# Variants of a minibinder against HIT-like protein

The target was HIT-like protein, with this sequence: MYNDNNIFAKILKGEIPCKKVYEDDYALSFHDINPKAPVHVLVVPKGKFTCFTDFALTSDKDFMEGYLKAIEKTADELGLNKDGYRIVFNNGKNGGQEVPHLHAHILGGKALAF

The starting binder had this sequence: GEVKVYGFFHYDPEDGDLMVQIFVEEDGKLKKAAKNDKRVIKFIKEKYPDKLEELEYDPELQDKVAKEALEVLRQ

Predicted complex (target, then binder):
């Protein structure tokens, strides 16, 4: 069940501030406050999806396309296309997911060890 | 400036794990004040033992507990 009071839900509602990178009808992206790379940005869909599995099983074609394109537009806005970046979805407890709202991590700005 | 506090909670009733993140906002800037702090978890379990599942979903309770957790962190 989607928890309407999670931190990303509050950021989407404008109740908690963020350092915005990109926004459209499908997604909002913003800098992680505890970055793990020189560039560390989160991309959250504007929908009540708890995790990657939930999004894959319950979203429609427009949302799937829109969210995926917003991730690329975020990477492009950050200047990462030339040197590359990593996209990570942490899914569930074993994946280390701490916020029950789907988010992609974009990591870049240096070579990343696996 | 004025400090706002936010608490985010997840309780697993199967293993009894309570996860807690406390954030503070000052002058429009957000920072994480604590993640799974042992004193905060102990405080919450002692004061609110029958409301741990409710804590994840009830915004009024979350606000109250987050403020109390911040006071624990300031000891």

All structures and changes in binding described here were predicted by computation, and none was confirmed by measurement.

## 1. E25V

Binder residue E25, on strand 2, rested against the target's P17 and was changed to valine. The prediction was that E25V may leave the binder about as potent at binding the target as the parent sequence, meaning the best design so far.

V25 still lay against P17, suggesting that this contact needed no charge, while the binder's P59 lost touch with target N5. The edit was not kept.

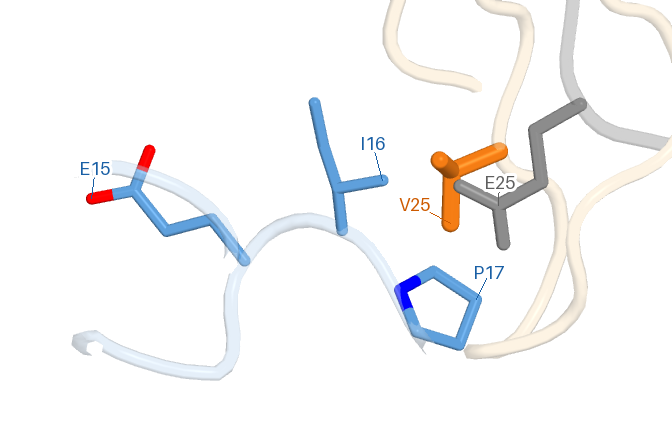
E25V near target E15, I16 and P17, with the old side chain in gray, the new one in orange and the target's residues in blue. In every panel, a dashed line is a polar contact in that particular model; a bond that most other predictions lack is treated as absent in the text.

## 2. Y6N

On binder strand 1, Y6 hydrogen-bonded to the backbone of target E15 and leaned on target I16. It was replaced by asparagine. Weaker binding to the target was computed for Y6N, and the parent sequence stood.

The asparagine still touched I16, but its hydrogen bond went to target K10. Binder Y57 and P59 also lost their contacts with target N5. The shorter side chain probably could not span the distance to the E15 backbone.

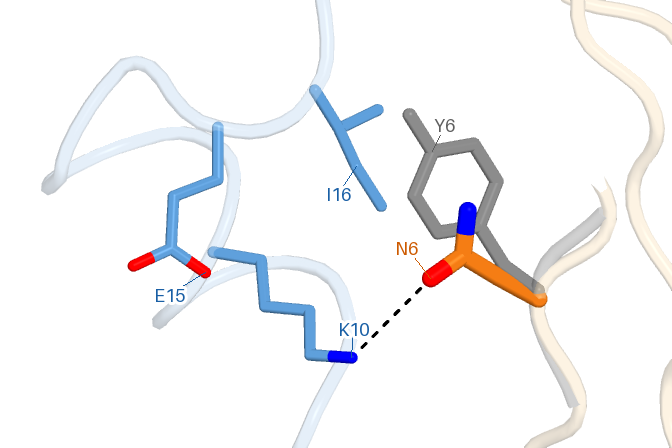
Y6N with target residues K10, E15 and I16.

## 3. L30F

Binder L30, on strand 3, nestled against the target's I16 and I33 and was changed to phenylalanine. As a result of L30F, much of the predicted affinity was lost, and the edit was dropped.

The variant could not be placed reliably on the target, so it offered no contacts to inspect. Both side chains are hydrophobic, which points to shape: a rigid ring may not fit where leucine did.

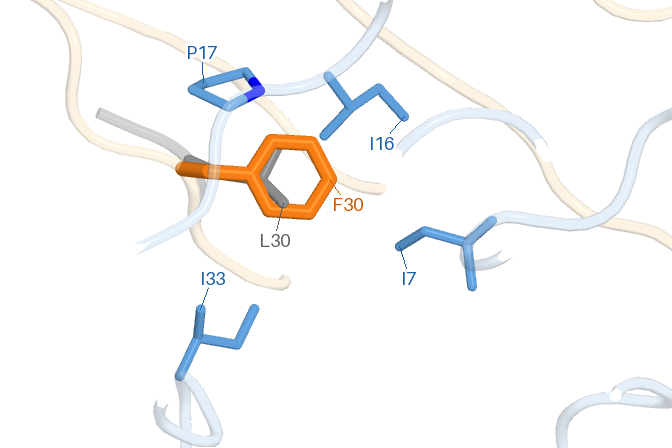
L30F among target residues I7, I16, P17 and I33.

## 4. E25K and L30A

This variant put lysine at binder position 25, where glutamate met target P17, and alanine at position 30, where leucine met target I16 and I33. With E25K and L30A, modelled binding went down sharply. Neither edit was kept.

No dependable complex emerged. Alanine would remove most of a hydrophobic contact, and lysine would reverse a charge, but their effects could not be separated.

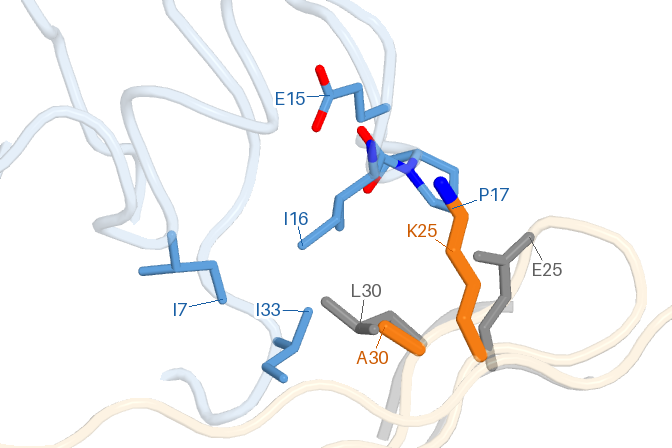
L30A and E25K laid onto the earlier design's pose, with target I7, E15, I16, P17 and I33.

## 5. Y57T

Y57, on binder helix 2, lay against target N3 and made a backbone hydrogen bond to target N5. It became threonine. In predicted binding, the Y57T variant was essentially unchanged, and the parent sequence was retained.

T57 gave up the packing on N3 but preserved the hydrogen bond, which does not require a particular side chain. The ring therefore seemed to contribute little.

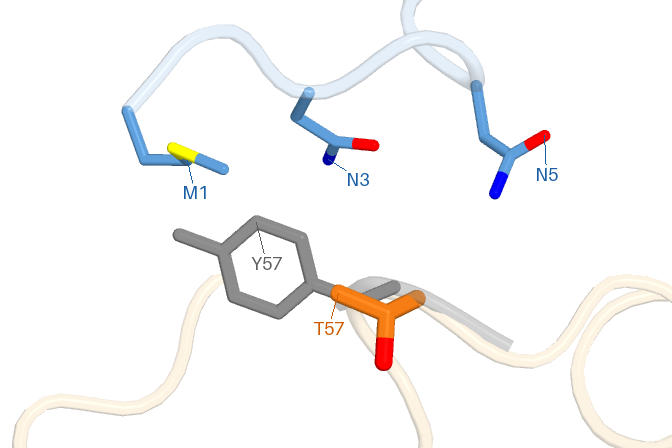
Y57T beside target residues M1, N3 and N5.

## 6. Y57H

The same binder tyrosine, with its contacts to target N3 and N5, was next changed to histidine. By the prediction, Y57H may make the binder about as potent at binding as the parent sequence. It was not adopted.

H57 maintained both the packing and the backbone hydrogen bond. Three quite different residues had now fared alike here, consistent with a position that works mainly through its backbone.

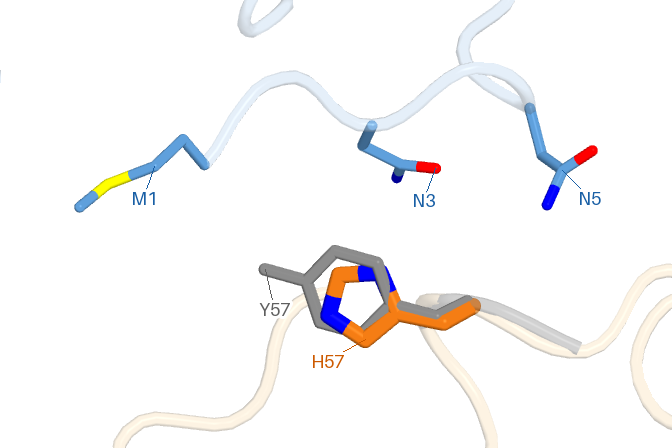
Y57H beside target residues M1, N3 and N5.

## 7. F8H and L30K

Binder F8, on strand 1, sat among the target's N5, N6, I7, K10 and I16. It became histidine, while binder L30, next to target I16 and I33, became lysine. Far weaker binding was computed for the pair, which was discarded.

The position of the binder on the target was left uncertain. Both edits brought polar groups toward isoleucines, which cannot replace the hydrogen bonds those groups make with water. Either or both could have been responsible.

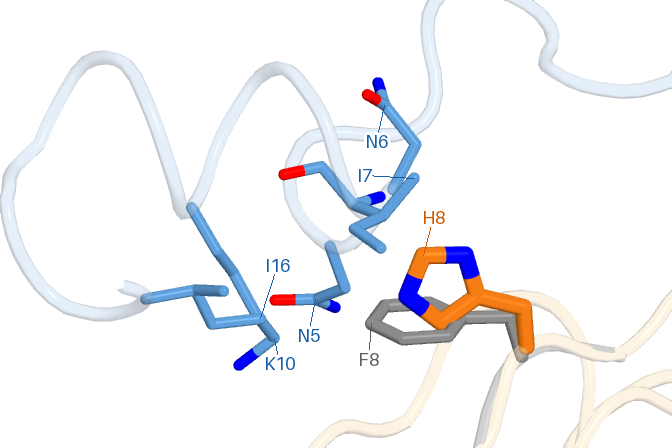
F8H laid onto the earlier design's pose, with target N5, N6, I7, K10 and I16.

## 8. F8A and L30P

Alanine replaced binder F8, whose ring touched target N5, N6, I7, K10 and I16, and proline replaced binder L30, beside target I16 and I33. As a result, a large share of the expected affinity was lost, and the parent sequence stayed.

No trustworthy bound structure was obtained. Alanine would leave the ring's space empty, while proline lacks a backbone amide hydrogen and may have disturbed strand 3. This variant alone could not apportion the loss.

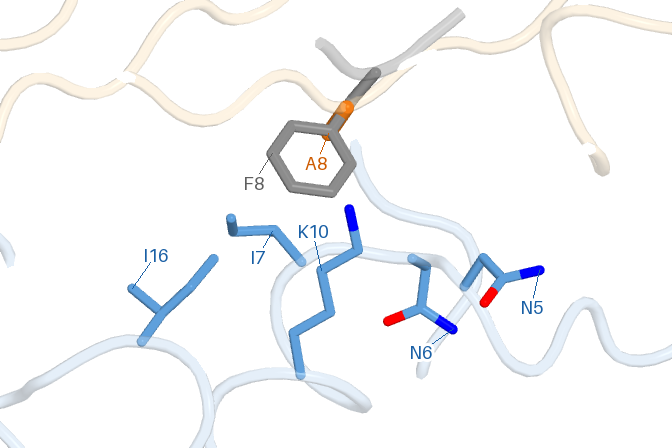
F8A with target residues N5, N6, I7, K10 and I16.

## 9. K32R

K32, on binder strand 3, only grazed the target's I33 and N34. It was exchanged for arginine. With K32R, computed binding stayed about where it was, so the edit was not carried forward.

R32 brushed the same residues and also target E98. Despite their opposite charges, it formed no steady salt bridge with E98, which may be why the exchange mattered little.

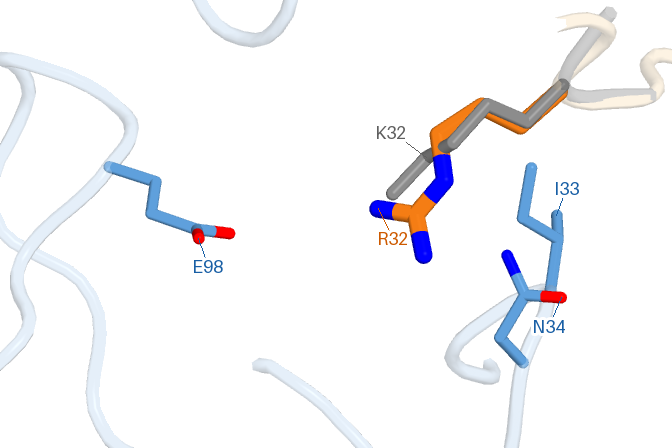
K32R near target residues I33, N34 and E98.

## 10. Y6E

Glutamate was placed at binder position 6, where tyrosine bonded to the backbone of target E15 and covered target I16. In modelled binding, the Y6E variant was severely impaired, and it was set aside.

No convincing binding arrangement was found. Like asparagine, glutamate lacks tyrosine's ring and reach. Its negative charge might also be repelled by target E15, a possible reason for the larger loss.

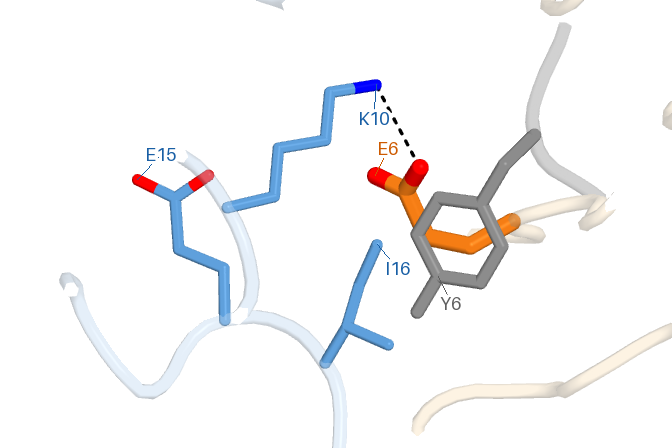
Y6E with target residues K10, E15 and I16.

## 11. F8A

Binder F8 was changed to alanine on its own, removing the ring that met target N5, N6, I7, K10 and I16. The prediction was that F8A may render the binder far less potent at binding than the parent sequence. Phenylalanine was retained.

The complex could not be modelled with confidence. This edit was thus sufficient for a large predicted loss even without L30P, probably because the ring buried a broad patch that a methyl group cannot cover.

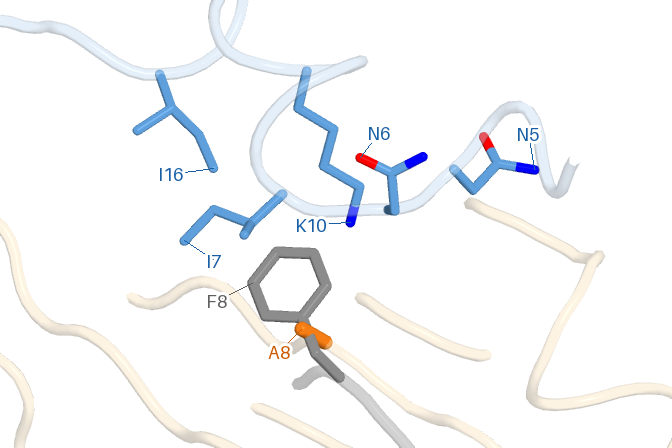
F8A among target residues N5, N6, I7, K10 and I16.

## 12. E25Y

Binder E25, the strand 2 neighbor of target P17, was changed to tyrosine. Much weaker binding was computed for E25Y, and the edit was rejected.

There was no reliable complex to explain the result. Aromatic rings often stack well on proline, but since the smaller valine had been tolerated, tyrosine may have been too bulky for this spot.

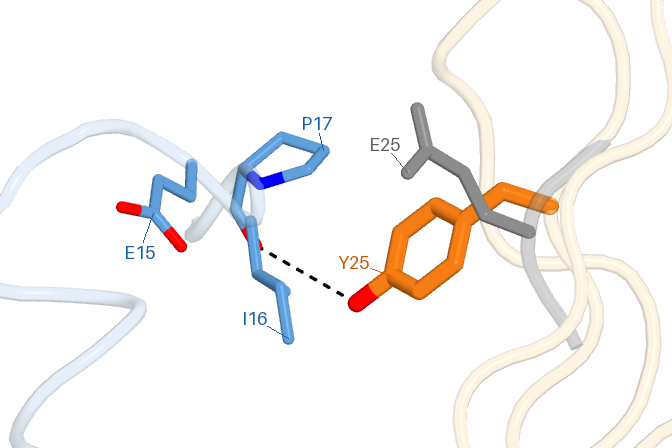
E25Y near target residues E15, I16 and P17.

## 13. F23H and K35A

On binder strand 2, F23 pressed against target I7 and I33, while on strand 3, K35 formed a salt bridge with target E98. They became histidine and alanine, respectively. As a result, predicted affinity fell steeply, and neither edit was kept.

The variant had no well-defined placement on the target. A more polar ring against the isoleucines and the removal of a charge pair were both plausible causes, but neither edit was tested alone.

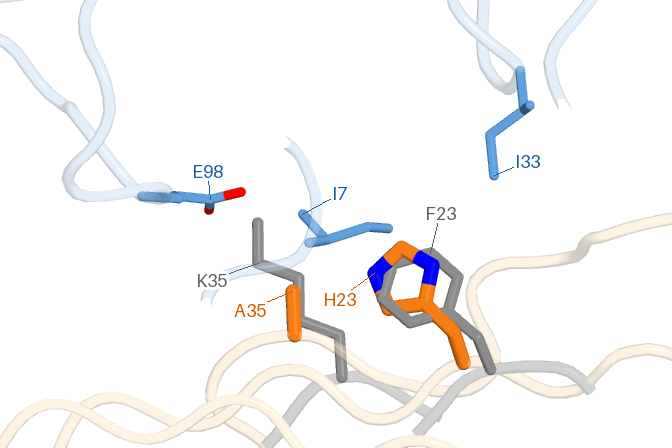
F23H and K35A with target residues I7, I33 and E98.

## 14. K32Q

Binder K32, in only light contact with target I33 and N34, was changed to glutamine. With K32Q, predicted binding went up, and this variant became the parent sequence.

Q32 formed a hydrogen bond to N34. Glutamine's amide can both donate and accept hydrogen bonds, making it a natural partner for asparagine. It probably supplied a geometry that the longer, charged lysine and arginine had not.

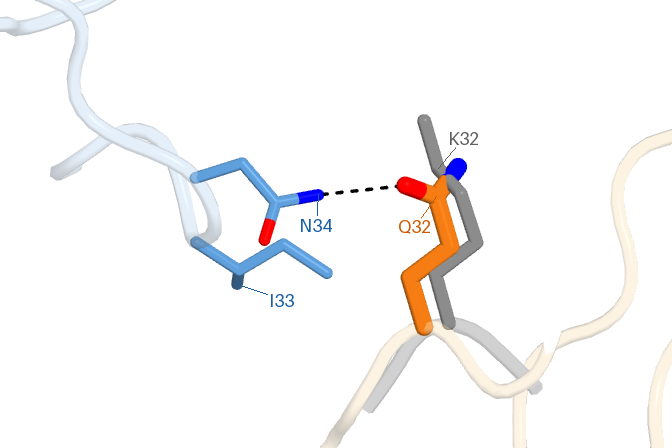
K32Q beside target residues I33 and N34.

## 15. F23Y

In the parent sequence carrying K32Q, binder F23, which lay against target I7 and I33, was changed to tyrosine. Binding-wise, the F23Y variant was predicted to be about unchanged, and it did not replace the parent sequence.

Y23 touched both isoleucines. The six-membered ring apparently did the same job, with the added hydroxyl accommodated at no clear cost or benefit.

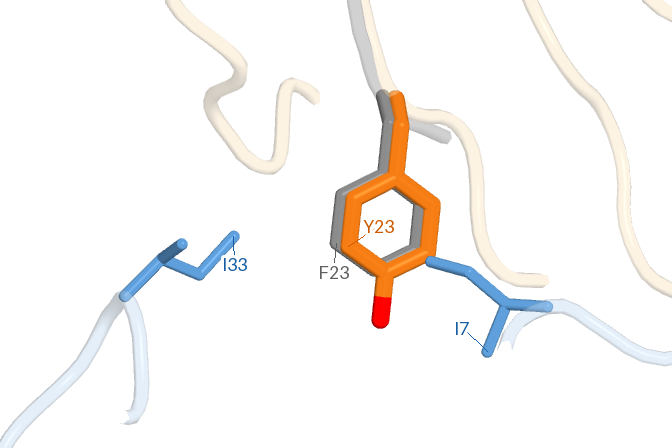
F23Y with target residues I7 and I33.

## 16. E25V

Valine was again substituted for binder E25, next to target P17, this time with Q32 present. According to the prediction, E25V may render this binder more potent at binding than the parent sequence. It was carried forward with K32Q.

V25 kept the contact with P17. Relative to the K32Q parent, binder Y6 gained packing against target K10, and binder L30 regained it against target I33. A compact nonpolar residue may have let the neighboring strands settle closer. The same edit had been neutral in variant 1, so its value appeared to depend on the surrounding sequence.

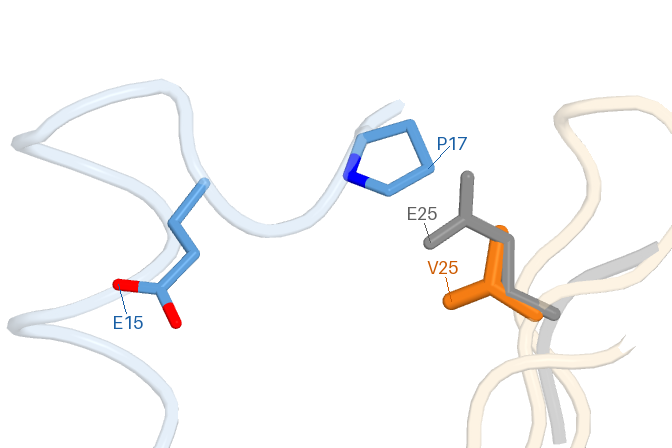
E25V near target residues E15 and P17.

## 17. F23M and Q32T

Methionine replaced binder F23, which touched target I7 and I33, and threonine replaced binder Q32, the hydrogen-bond partner of target N34. Far weaker binding was computed for this variant, and the parent sequence stood.

M23 reached I7 but not I33, T32 merely skimmed I33 and N34, and binder F8 lost contact with target N5. Methionine probably covered less surface than the ring, and threonine was probably too short for the hydrogen bond. The share of each edit remained unknown.

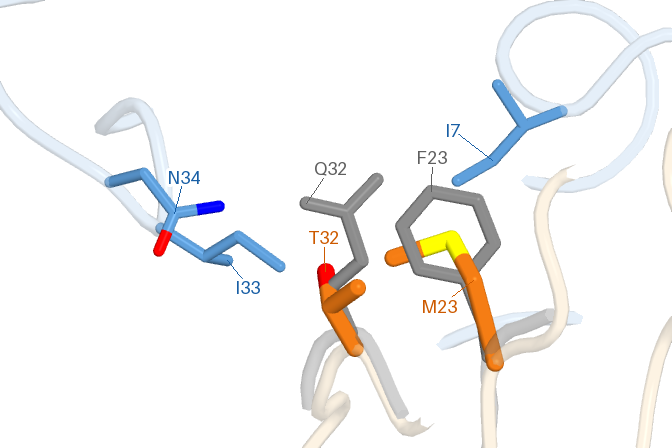
F23M and Q32T with target residues I7, I33 and N34.

## 18. F23Y and Q62A

Binder F23, against target I7 and I33, became tyrosine, while Q62, on binder helix 3 and scarcely in contact with target N5, became alanine. As a result of F23Y and Q62A, predicted affinity was gained, and both edits were kept.

Y23 held both isoleucines, and A62 made no lasting contact with the target. Elsewhere, binder L30 gained packing on target I7, and binder P59 on target N5. Trimming Q62 may have let helix 3 sit closer. However, Q62A was never tried alone, and F23Y was tried alone only before E25V was adopted, so the credit belonged to the pair.

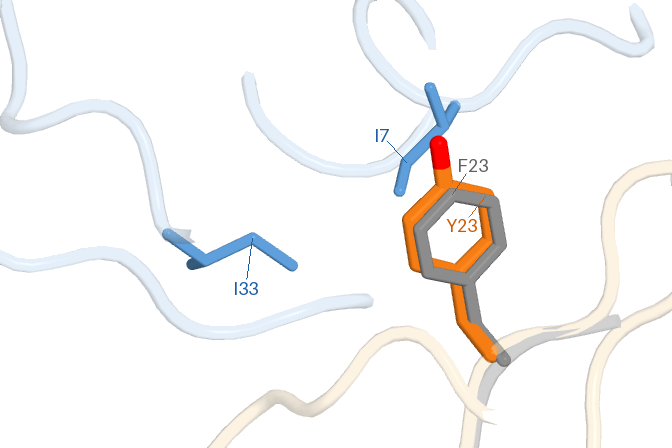
F23Y beside target residues I7 and I33.

## The final design and what the target wants

The best design carried F23Y, E25V, K32Q and Q62A. It was predicted to bind far better than the start, and its interface was modelled with confidence.

Its sequence was: GEVKVYGFFHYDPEDGDLMVQIYVVEDGKLKQAAKNDKRVIKFIKEKYPDKLEELEYDPELADKVAKEALEVLRQ

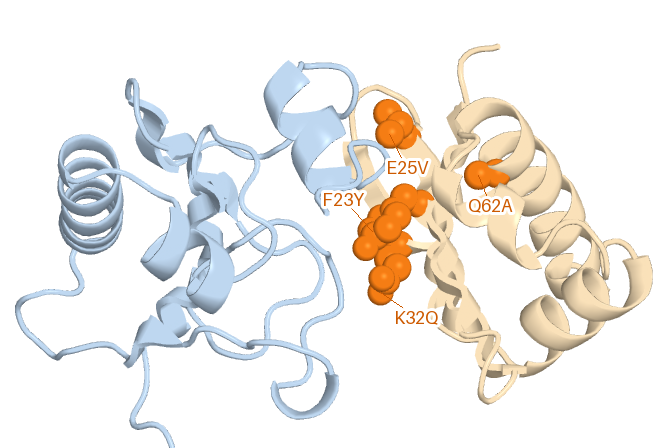
The whole final complex, with the target in pale blue, the binder in pale orange and the side chains that differ from the start as orange spheres.

The predictions favored a binder whose strands covered the target's I7, I16 and I33 with closely fitted hydrophobic side chains. That meant phenylalanine at binder position 8, phenylalanine or tyrosine at 23, and leucine at 30. Tyrosine was preferred at 6, where it combined packing with a hydrogen bond to the backbone of target E15. Compact valine at 25 suited target P17 once Q32 was present.

Around this patch, the favored design made polar contacts: binder Q32 with target N34, binder K35 with the charge of target E98, and binder Q21 with that residue's backbone. The binder's E56 and Y57 made backbone hydrogen bonds to target N3 and N5, and binder P59 rested on N5. Position 57 tolerated threonine and histidine, and position 62 needed no steady contact of its own.

The predictions argued against removing the rings at binder positions 6 and 8, and against adding aromatic bulk at 25 or 30. Histidine or methionine at 23, lysine at 25, alanine, lysine or proline at 30, threonine at 32 and alanine at 35 were also disfavored, though only on the evidence of paired edits.